# Nanobody designs against YabP

The target was YabP, a sporulation protein from Bacillota. Its site was a stretch of β-strands and adjoining loops, mixing acidic and hydrophobic side chains.

Target sequence: MYDEKREEKSPSSAKSPHILTLENRHQLRATGVSNVDSFDEQTVVVYTSLGQLVVRGEELQIEKLNVETGELTLTGTVASMTYVGDEKRGRPLSRLFR

Starting nanobody (VHH): QVQLVESGGGLVQPGGSLRLSCAASGFTFSSYSMNWYRQVPGQGLEWVTSIRDDGRLKYADSVKGRFTVSRDNPKSTVSLQMNSLKPEDTGVYYCMARRRGHLGGNHWGQGTQVTVSS

In silico complex, binder last:
């Protein structure tokens, strides 16, 4: 009696609302994050359920990233946050990490 | 080719100590900030500590006072001394190299398991 499974690797982050909370321009919490494209201390590029988000600033650091829940915590001095067009979403991050 | 190889993980009792090491090759080590992250089952990656290329240190609040990060640029290694270990410190510890001002220059190691358990 086999069957498979219902271990569906659905992108759970794609079903979550996208919310940004920025505290004192120093801590950014985000939900609805499906992928992190790249980051350094001045730029963090994130795919969200609503498009690609580019965060610019100084001393940016990703403190927590949970791709199964779509949650990201970022610290540093945030100068700007910009959504870029209607670009395609990247590949699900949970698959890239495995 | 870039490589980061962590070592020093293992099983330890609560209150014990471990020293992790990360050996780097394939890039100019002294130009990179070195970071430790950990993956806890059922949770995401958590930042643990950083040591910048200019020597500045930062620690997550949960490890401050118990963990000490250091680097040896001539040997291209970064180390993490972990004291007073707790079960909550259990996870896979990753070394990560990041170059300031270079988007896409993040390099990750394969991880080393740390288990804190009676």
């Amino acid at each position: 009696m086999y069957d498979e499974k219902r271990e569906e690797k659905s992108p759970s982050s794609a079903k979550s609302p996208h919310i940004l909370t920025l505290e004192n321009r120093h801590q950014l919490r985000a939900t609805g994050v499906s992928n992190v494209d790249s980051f350094d201390e001045q730029t963090v590029v994130v795919y969200t359920s609503l498009g690609q988000l580019v965060v610019r600033g100084e001393e940016l650091q990703i403190e927590k990233l949970n791709v199964e829940t779509g949650e990201l915590t970022l610290t540093g001095t945030v100068a700007s946050m910009t959504y870029v067009g209607d670009e395609k979403r990247g590949r699900p991050l949970s698959r890239l990490f495995r | 080719q870039v490589q980061l190889v962590e070592s020093g993980g293992g099983l330890v009792q609560p209150g014990g100590s471990l020293r992790l090491s990360c050996a780097a090759s394939g890039f100019t080590f002294s130009s990179y900030s070195m970071n430790w992250y950990r993956q806890v089952p059922g949770q995401g990656l958590e930042w643990v500590t950083s040591i910048r290329d200019d020597g500045r240190l930062k620690y997550a609040d949960s490890v401050k006072g118990r963990f000490t990060v250091s680097r040896d640029n001539p040997k291209s290694t970064v180390s993490l001394q972990m004291n007073s270990l707790k079960p909550e410190d259990t996870g896979v510890y990753y070394c990560m190299a990041r170059r300031r001002g270079h988007l896409g220059g993040n390099h990750w190691g394969q991880g080393t398991q740390v288990t804190v358990s009676s």

Nothing was measured; all structures and outcomes came from computational prediction. Numbering is sequential along each chain and follows no antibody scheme.

At the start, the binder's framework residues L45 and W47 made backbone hydrogen bonds with target L65 and E63. CDR2 formed salt bridges with target E41 and E59, and CDR3 lay across target S38 to T43. Each design was built from the current lead, initially this nanobody, and mutations were carried forward only where noted.

## The CDRs around target F39 and E59

Design 1 combined N35R in CDR1 with R100Y in CDR3. N35 had grazed target Q61, and R100 had rested against target E41. The prediction was that this variant should bind far less tightly than the current lead. It could not be placed reliably on the target, so no contacts were available to explain the loss.

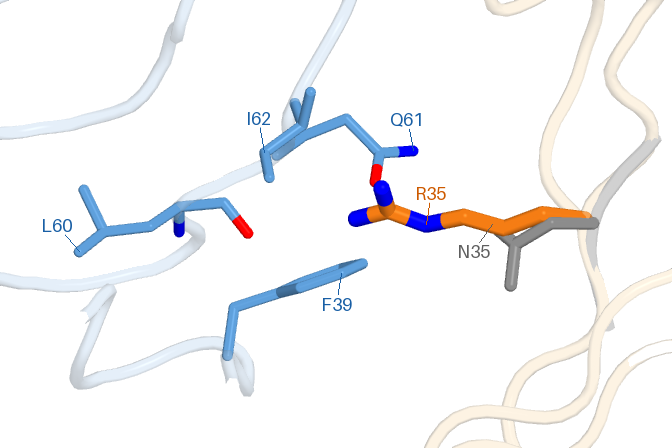
N35R overlaid on the earlier pose near target F39, L60, Q61 and I62, with the old side chain gray, the new one orange and target residues blue. The close-ups each come from a single predicted structure, whose polar contacts are dashed; a bond that most other predictions lack is treated as absent in the text.

Design 2 made K58R in CDR2, where the lysine had formed a salt bridge with target E59. Its predicted affinity was essentially unaltered. The arginine only brushed target E59, L60 and Q61, while CDR3 traded some packing for a backbone hydrogen bond to target D40. The salt bridge from position 58 therefore seemed dispensable.

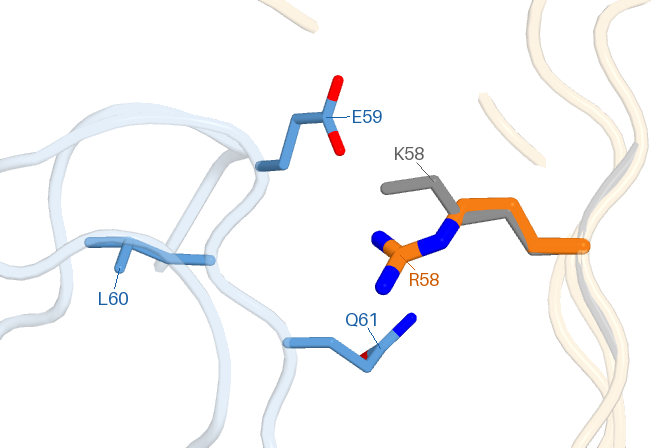
K58R beside target E59, L60 and Q61, with the old binder overlaid on the new pose.

Design 3 paired H102K and N106I in CDR3, where H102 had lightly contacted target D40 and N106 target F39. Predicted binding went down. The modelled complex was too uncertain to show why, or which mutation mattered.

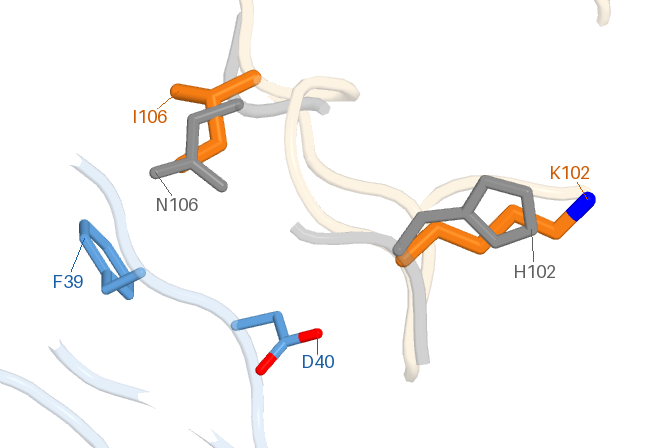
N106I and H102K near target F39 and D40.

## CDR2 and CDR3 around target E41

Design 4 brought together R52N in CDR2 and G101V and G104S in CDR3. R52 had formed a salt bridge with target E41; G101 had skimmed target D40, and G104 target S38 and F39. The set was expected to improve binding greatly, and it became the current lead.

N52 hydrogen-bonded to target E41, V101 settled against target Q42, and S104 found no steady partner. Binder R98 exchanged its salt bridge to target E41 for a hydrogen bond to the target D40 backbone, and binder R100 paired backbones with target E41. A better-seated CDR3 was a plausible cause, though no single mutation could be credited.

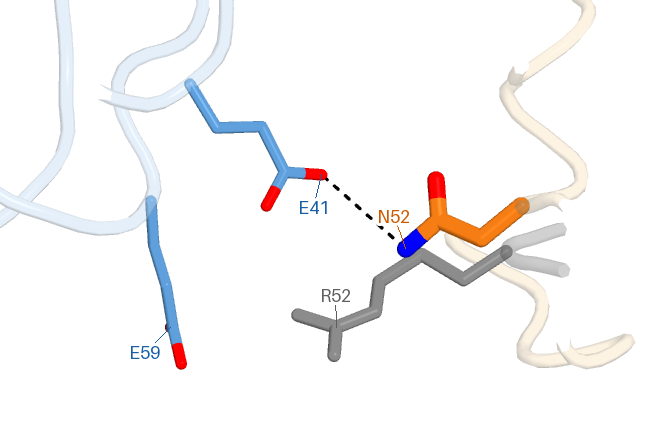
R52N with target E41 and E59.

Design 5 carried S33R in CDR1, N52R, and L103P in CDR3. S33 had grazed target E41, N52 had hydrogen-bonded to it, and L103 had covered target S38, F39 and T43. The takeaway was that modelled binding deteriorated sharply. R33 made a salt bridge with target E41, but neither R52 nor P103 held a contact, and binder N106 came off target F39. The added charge pair apparently could not make up for these losses.

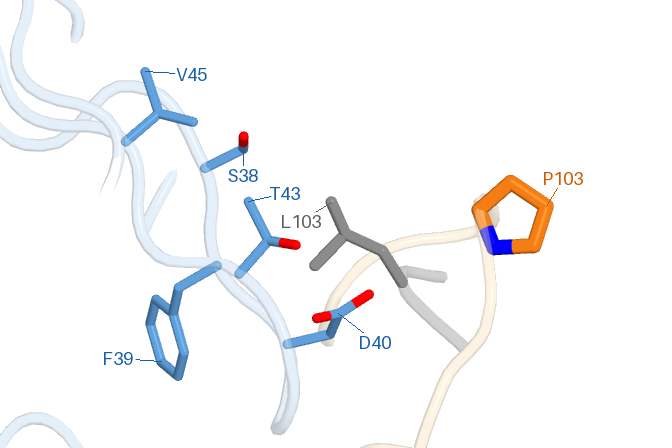
L103P with target S38, F39, D40, T43 and V45.

Design 6 combined S33R and N52R, both at residues facing target E41, with K58R, at a lysine now only brushing target E59. This variant probably bound far worse. R33 paired with target E41 and R58 with target E63, while R52 merely skimmed target E59. Among other changes, binder Y37 lost its hydrogen bond to target Q61. Since L103 was intact, crowding of arginines may have been enough to disturb the interface.

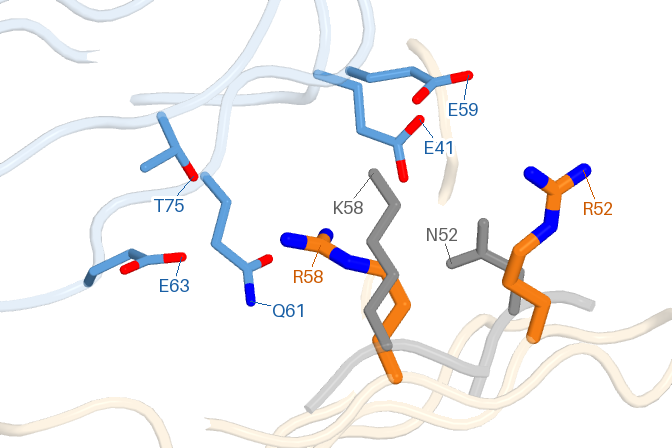
K58R and N52R among target E41, E59, Q61 and E63.

Design 7 made N52R, V101G and L103P. The old residues had contacted target E41, target Q42 and the target S38/F39/T43 patch, respectively. By prediction, the variant should bind less tightly than the current lead. R52 bridged to target E59, G101 made a backbone hydrogen bond to target D40, and P103 lay against target F39 and D40, with a backbone bond to the former. These gains may not have offset losing the valine's packing and the backbone pairing of binder R100 with target E41.

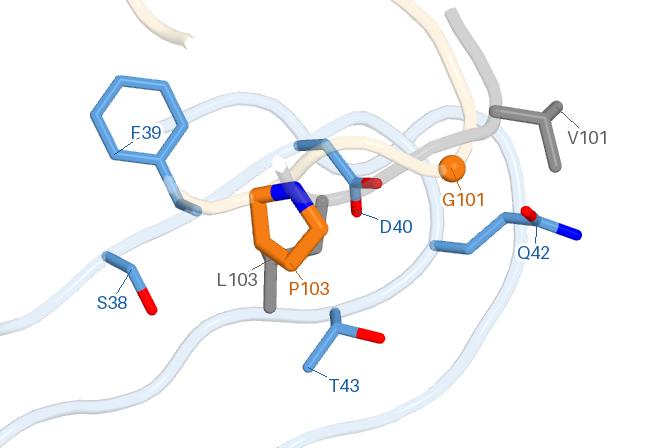
L103P and V101G near target S38, F39, D40, Q42 and T43, with the old binder overlaid on the new pose.

Design 8 coupled N52R with R98Q in CDR3. N52 had hydrogen-bonded to target E41, while binder R98 had leaned on target F39 and D40 and bonded to the backbones of target D40 and L60. Predicted affinity was classed as improved, and this became the current lead.

R52 regained its salt bridge with target E41, and Q98 sat against target F39 and hydrogen-bonded to its backbone. A shorter, neutral amide may have suited that backbone while easing competition between arginines near target E41, but the mutations were not tested separately.

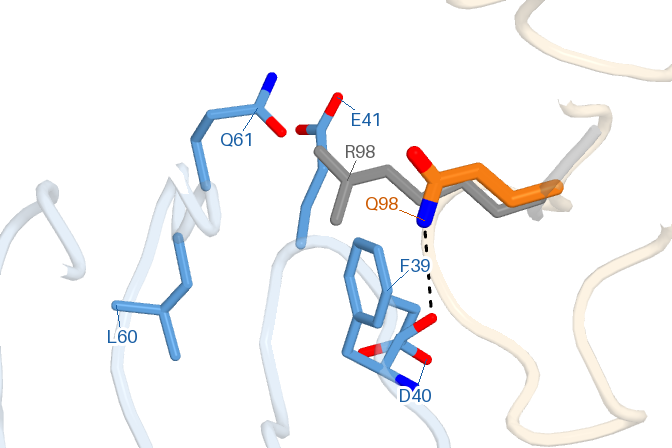
Binder R98Q with target F39, D40, E41, L60 and Q61.

Design 9 made S104G alone, at a CDR3 serine with no lasting target contact. Computed binding went up, making this the current lead. G104 itself only grazed target S38 and R98. Elsewhere, the binder L103 backbone bonded to target D40, and framework L45 and W108 gained packing against target F97 and L96, respectively. Glycine's small size and backbone freedom probably let the loop settle, suggesting that design 4 had advanced despite its serine.

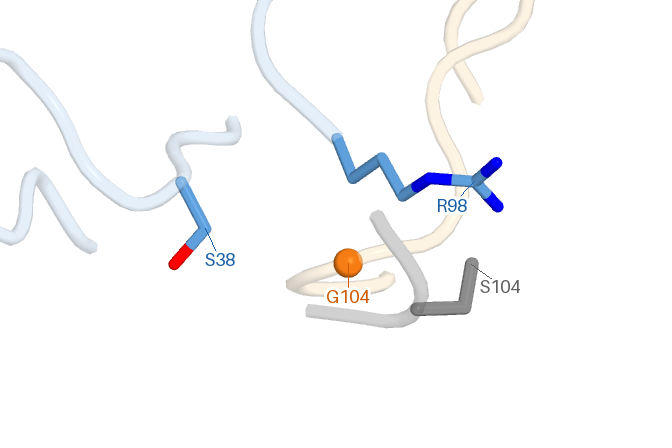
S104G near target S38 and R98.

Design 10 tested R52T, at the arginine paired with target E41. The mutation was expected to weaken binding severely. Threonine scarcely reached that glutamate; binder R56 also lost its salt bridge to target E59, and binder L45 its contact with target F97. Position 52 seemed to need a polar group able to reach target E41, which both arginine and asparagine had supplied.

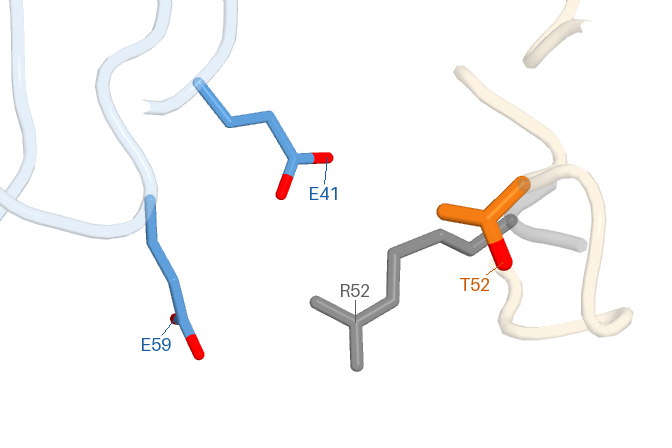
R52T with target E41 and E59.

Design 11 combined R52I with R99L and H102M in CDR3. R52 had paired with target E41, R99 had brushed target D40, and H102 had bonded to that aspartate through its backbone. In short, predicted binding deteriorated. L99 and M102 kept the old contacts, but I52 hardly met target E41, and binder Y37 lost its bond to target Q61. The missing salt bridge was the likeliest cause, in line with R52T.

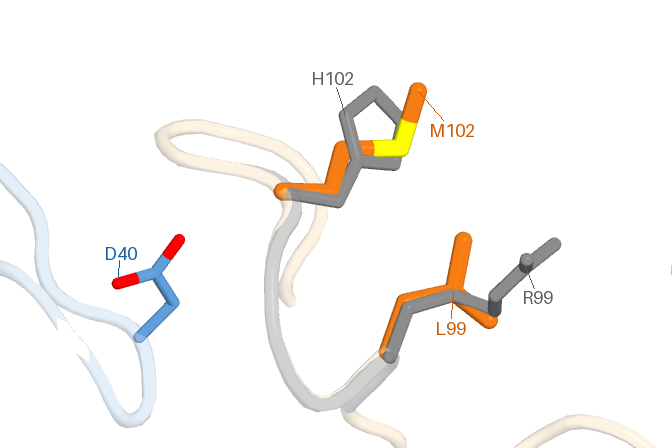
H102M and R99L beside target D40.

## The target F39 patch and its surroundings

Design 12 made L103I. The leucine had nestled against target S38, F39, D40 and T43, with a backbone hydrogen bond to the aspartate. The variant probably bound worse, according to the model. Isoleucine kept most of these contacts and reached target V45, but framework L45 and W108 lost their packing with target F97 and L96. Branching closer to the backbone may have altered how the binder sat, despite similar hydrophobicity.

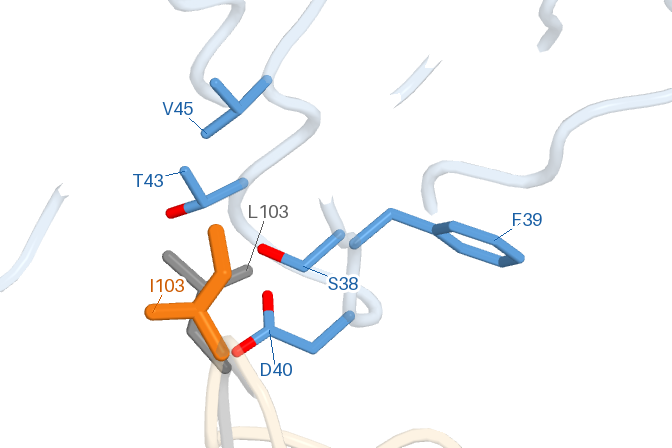
L103I with target S38, F39, D40, T43 and V45.

Design 13 paired R56I in CDR2 with G105Y in CDR3. R56 had formed a salt bridge with target E59, whereas G105 had no regular partner. The variant was predicted to bind less tightly than the current lead. Neither new side chain engaged the target consistently. The cost could have come from the lost charge pair, from replacing a flexible glycine, or both.

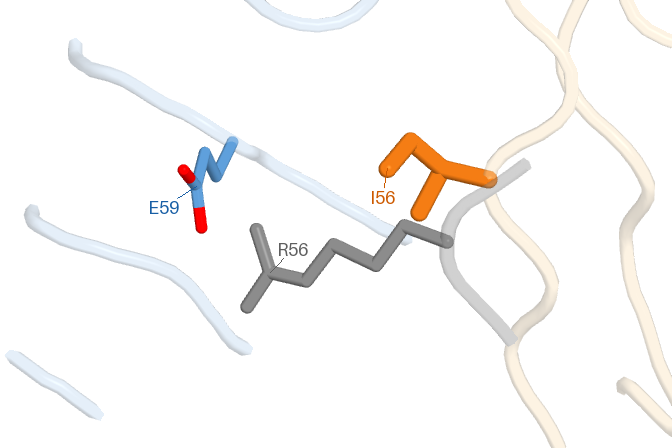
R56I near target E59.

Design 14 changed CDR3 with R100K, V101S and L103N. R100 had paired backbones with target E41, V101 had rested on target Q42, and L103 had covered the target F39 patch. Its predicted affinity was heavily compromised. The binder shifted, leaving K100 and S101 with glancing contacts and N103 with no steady one, and framework packing against target L96 and F97 was lost. Swapping nonpolar side chains for polar ones probably helped unseat the loop.

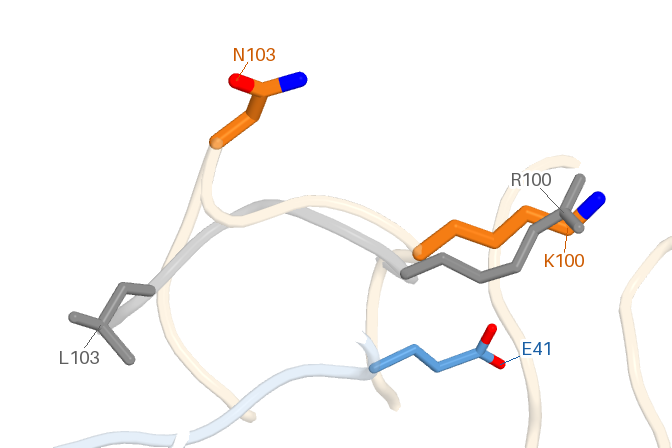
L103N and R100K with target E41, the old binder overlaid on the new pose.

Design 15 introduced Q98D, G104R and N106E. Q98 and N106 had hydrogen-bonded to the target F39 backbone, N106 had also leaned on target R98, and G104 had skimmed target S38 and R98. Modelled binding went down steeply. R104 gained a salt bridge with target D37 and lay against target S38, but D98 and E106 both lost the backbone bonds. Unlike amides, carboxylates cannot donate a hydrogen bond to a backbone carbonyl, which may explain much of the drop.

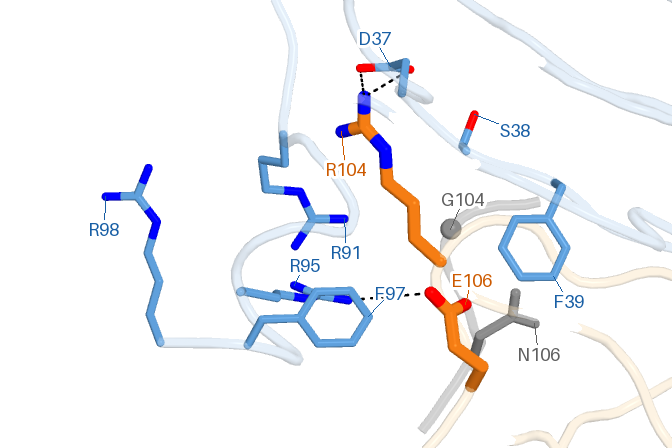
G104R and N106E among target D37, S38, F39, R91, R95, F97 and R98.

Design 16 combined V101N and N106I, at residues that had engaged target Q42 and target F39 and R98, respectively. The pair was expected to weaken binding greatly. N101 only brushed target D40 and Q42, I106 lay against target S38 and F39 without the hydrogen bond, and binder R100 lost its backbone pairing with target E41. Nonpolar contact at 106 apparently could not replace what the loop had lost, although neither mutation was isolated.

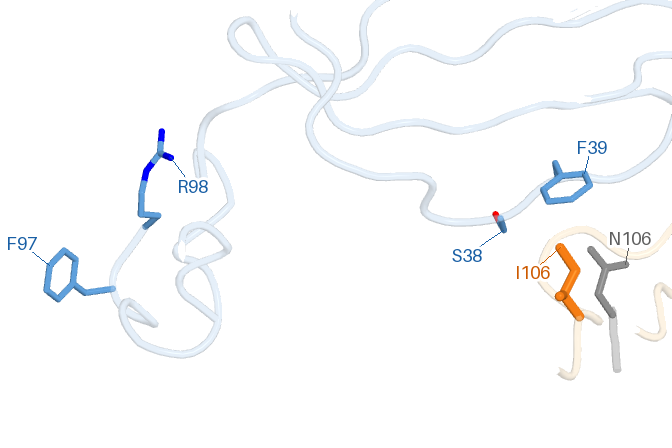
N106I with target S38, F39, F97 and R98.

Design 17 placed rings in CDR3 through R100Y, L103H and G104Y. R100 had held target E41, L103 had covered the target F39 patch, and G104 had grazed target S38 and R98. The upshot was that computed binding deteriorated badly. Y100 and H103 made only faint contact with target D40 and S38, Y104 had no stable partner, and binder V101 left target Q42. The bulky rings probably kept the loop from lying close.

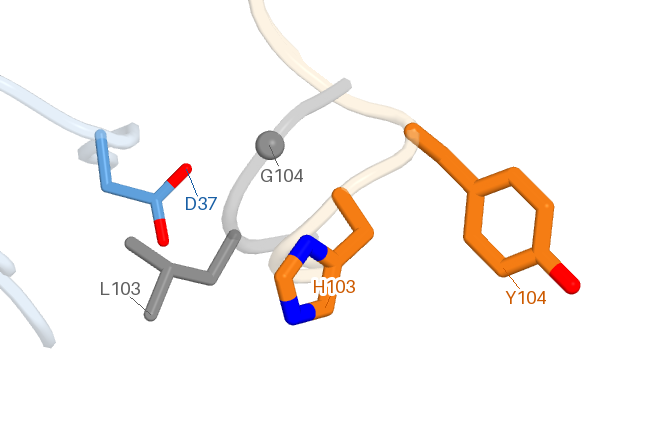
L103H and G104Y with target D37, the old binder overlaid on the new pose.

Design 18 tested L103P alone, at the leucine spanning target S38, F39, D40 and T43. In the prediction, this variant probably bound worse. Proline rested only on target D40 and lost the backbone hydrogen bond, though binder N106 gained contact with target S38. Proline lacks both leucine's reach and a backbone NH, either of which could account for the result.

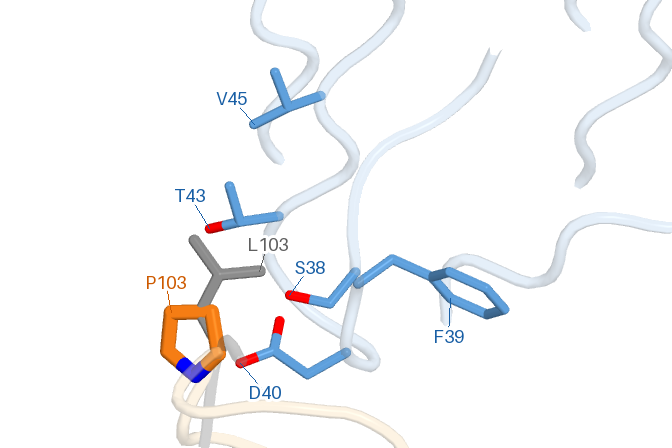
L103P beside target S38, F39, D40, T43 and V45.

## The whole interface

The best overall was design 9, predicted to bind far better than the starting nanobody and modelled with a confident interface. Positions 52 and 104 had returned to their original residues, leaving R98Q and G101V as the only net mutations.

Final sequence: QVQLVESGGGLVQPGGSLRLSCAASGFTFSSYSMNWYRQVPGQGLEWVTSIRDDGRLKYADSVKGRFTVSRDNPKSTVSLQMNSLKPEDTGVYYCMAQRRVHLGGNHWGQGTQVTVSS

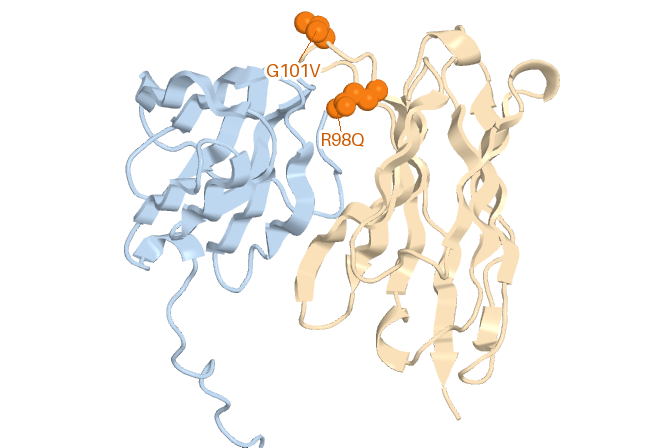
The final complex, with the target pale blue, the binder pale orange and side chains that differ from the start as orange spheres.

The predictions favored a binder that engaged YabP with both framework and loops. Binder Y37, L45 and W47 ran along the target strand from Q61 to L65, while binder L45, Y94 and W108 met target L96 and F97. These positions were never mutated, so their importance was inferred from contacts alone. In CDR2, the predictions favored long, positive side chains at 52 and 56, reaching target E41 and E59, with firmer evidence for 52.

In CDR3, they favored leucine at 103 on the target F39 patch and glycine at 104, each supported by single mutations. Combined mutations also pointed to neutral amides at 98 and 106 for the target F39 backbone, a small hydrophobic residue at 101 against target Q42, and keeping R100 with its backbone paired to target E41.

The changes to avoid, by these predictions, were threonine or isoleucine at 52, extra arginines crowded around target E41, acids at 98 and 106, bulky rings in the middle of CDR3, and replacements for L103, even one as close as isoleucine.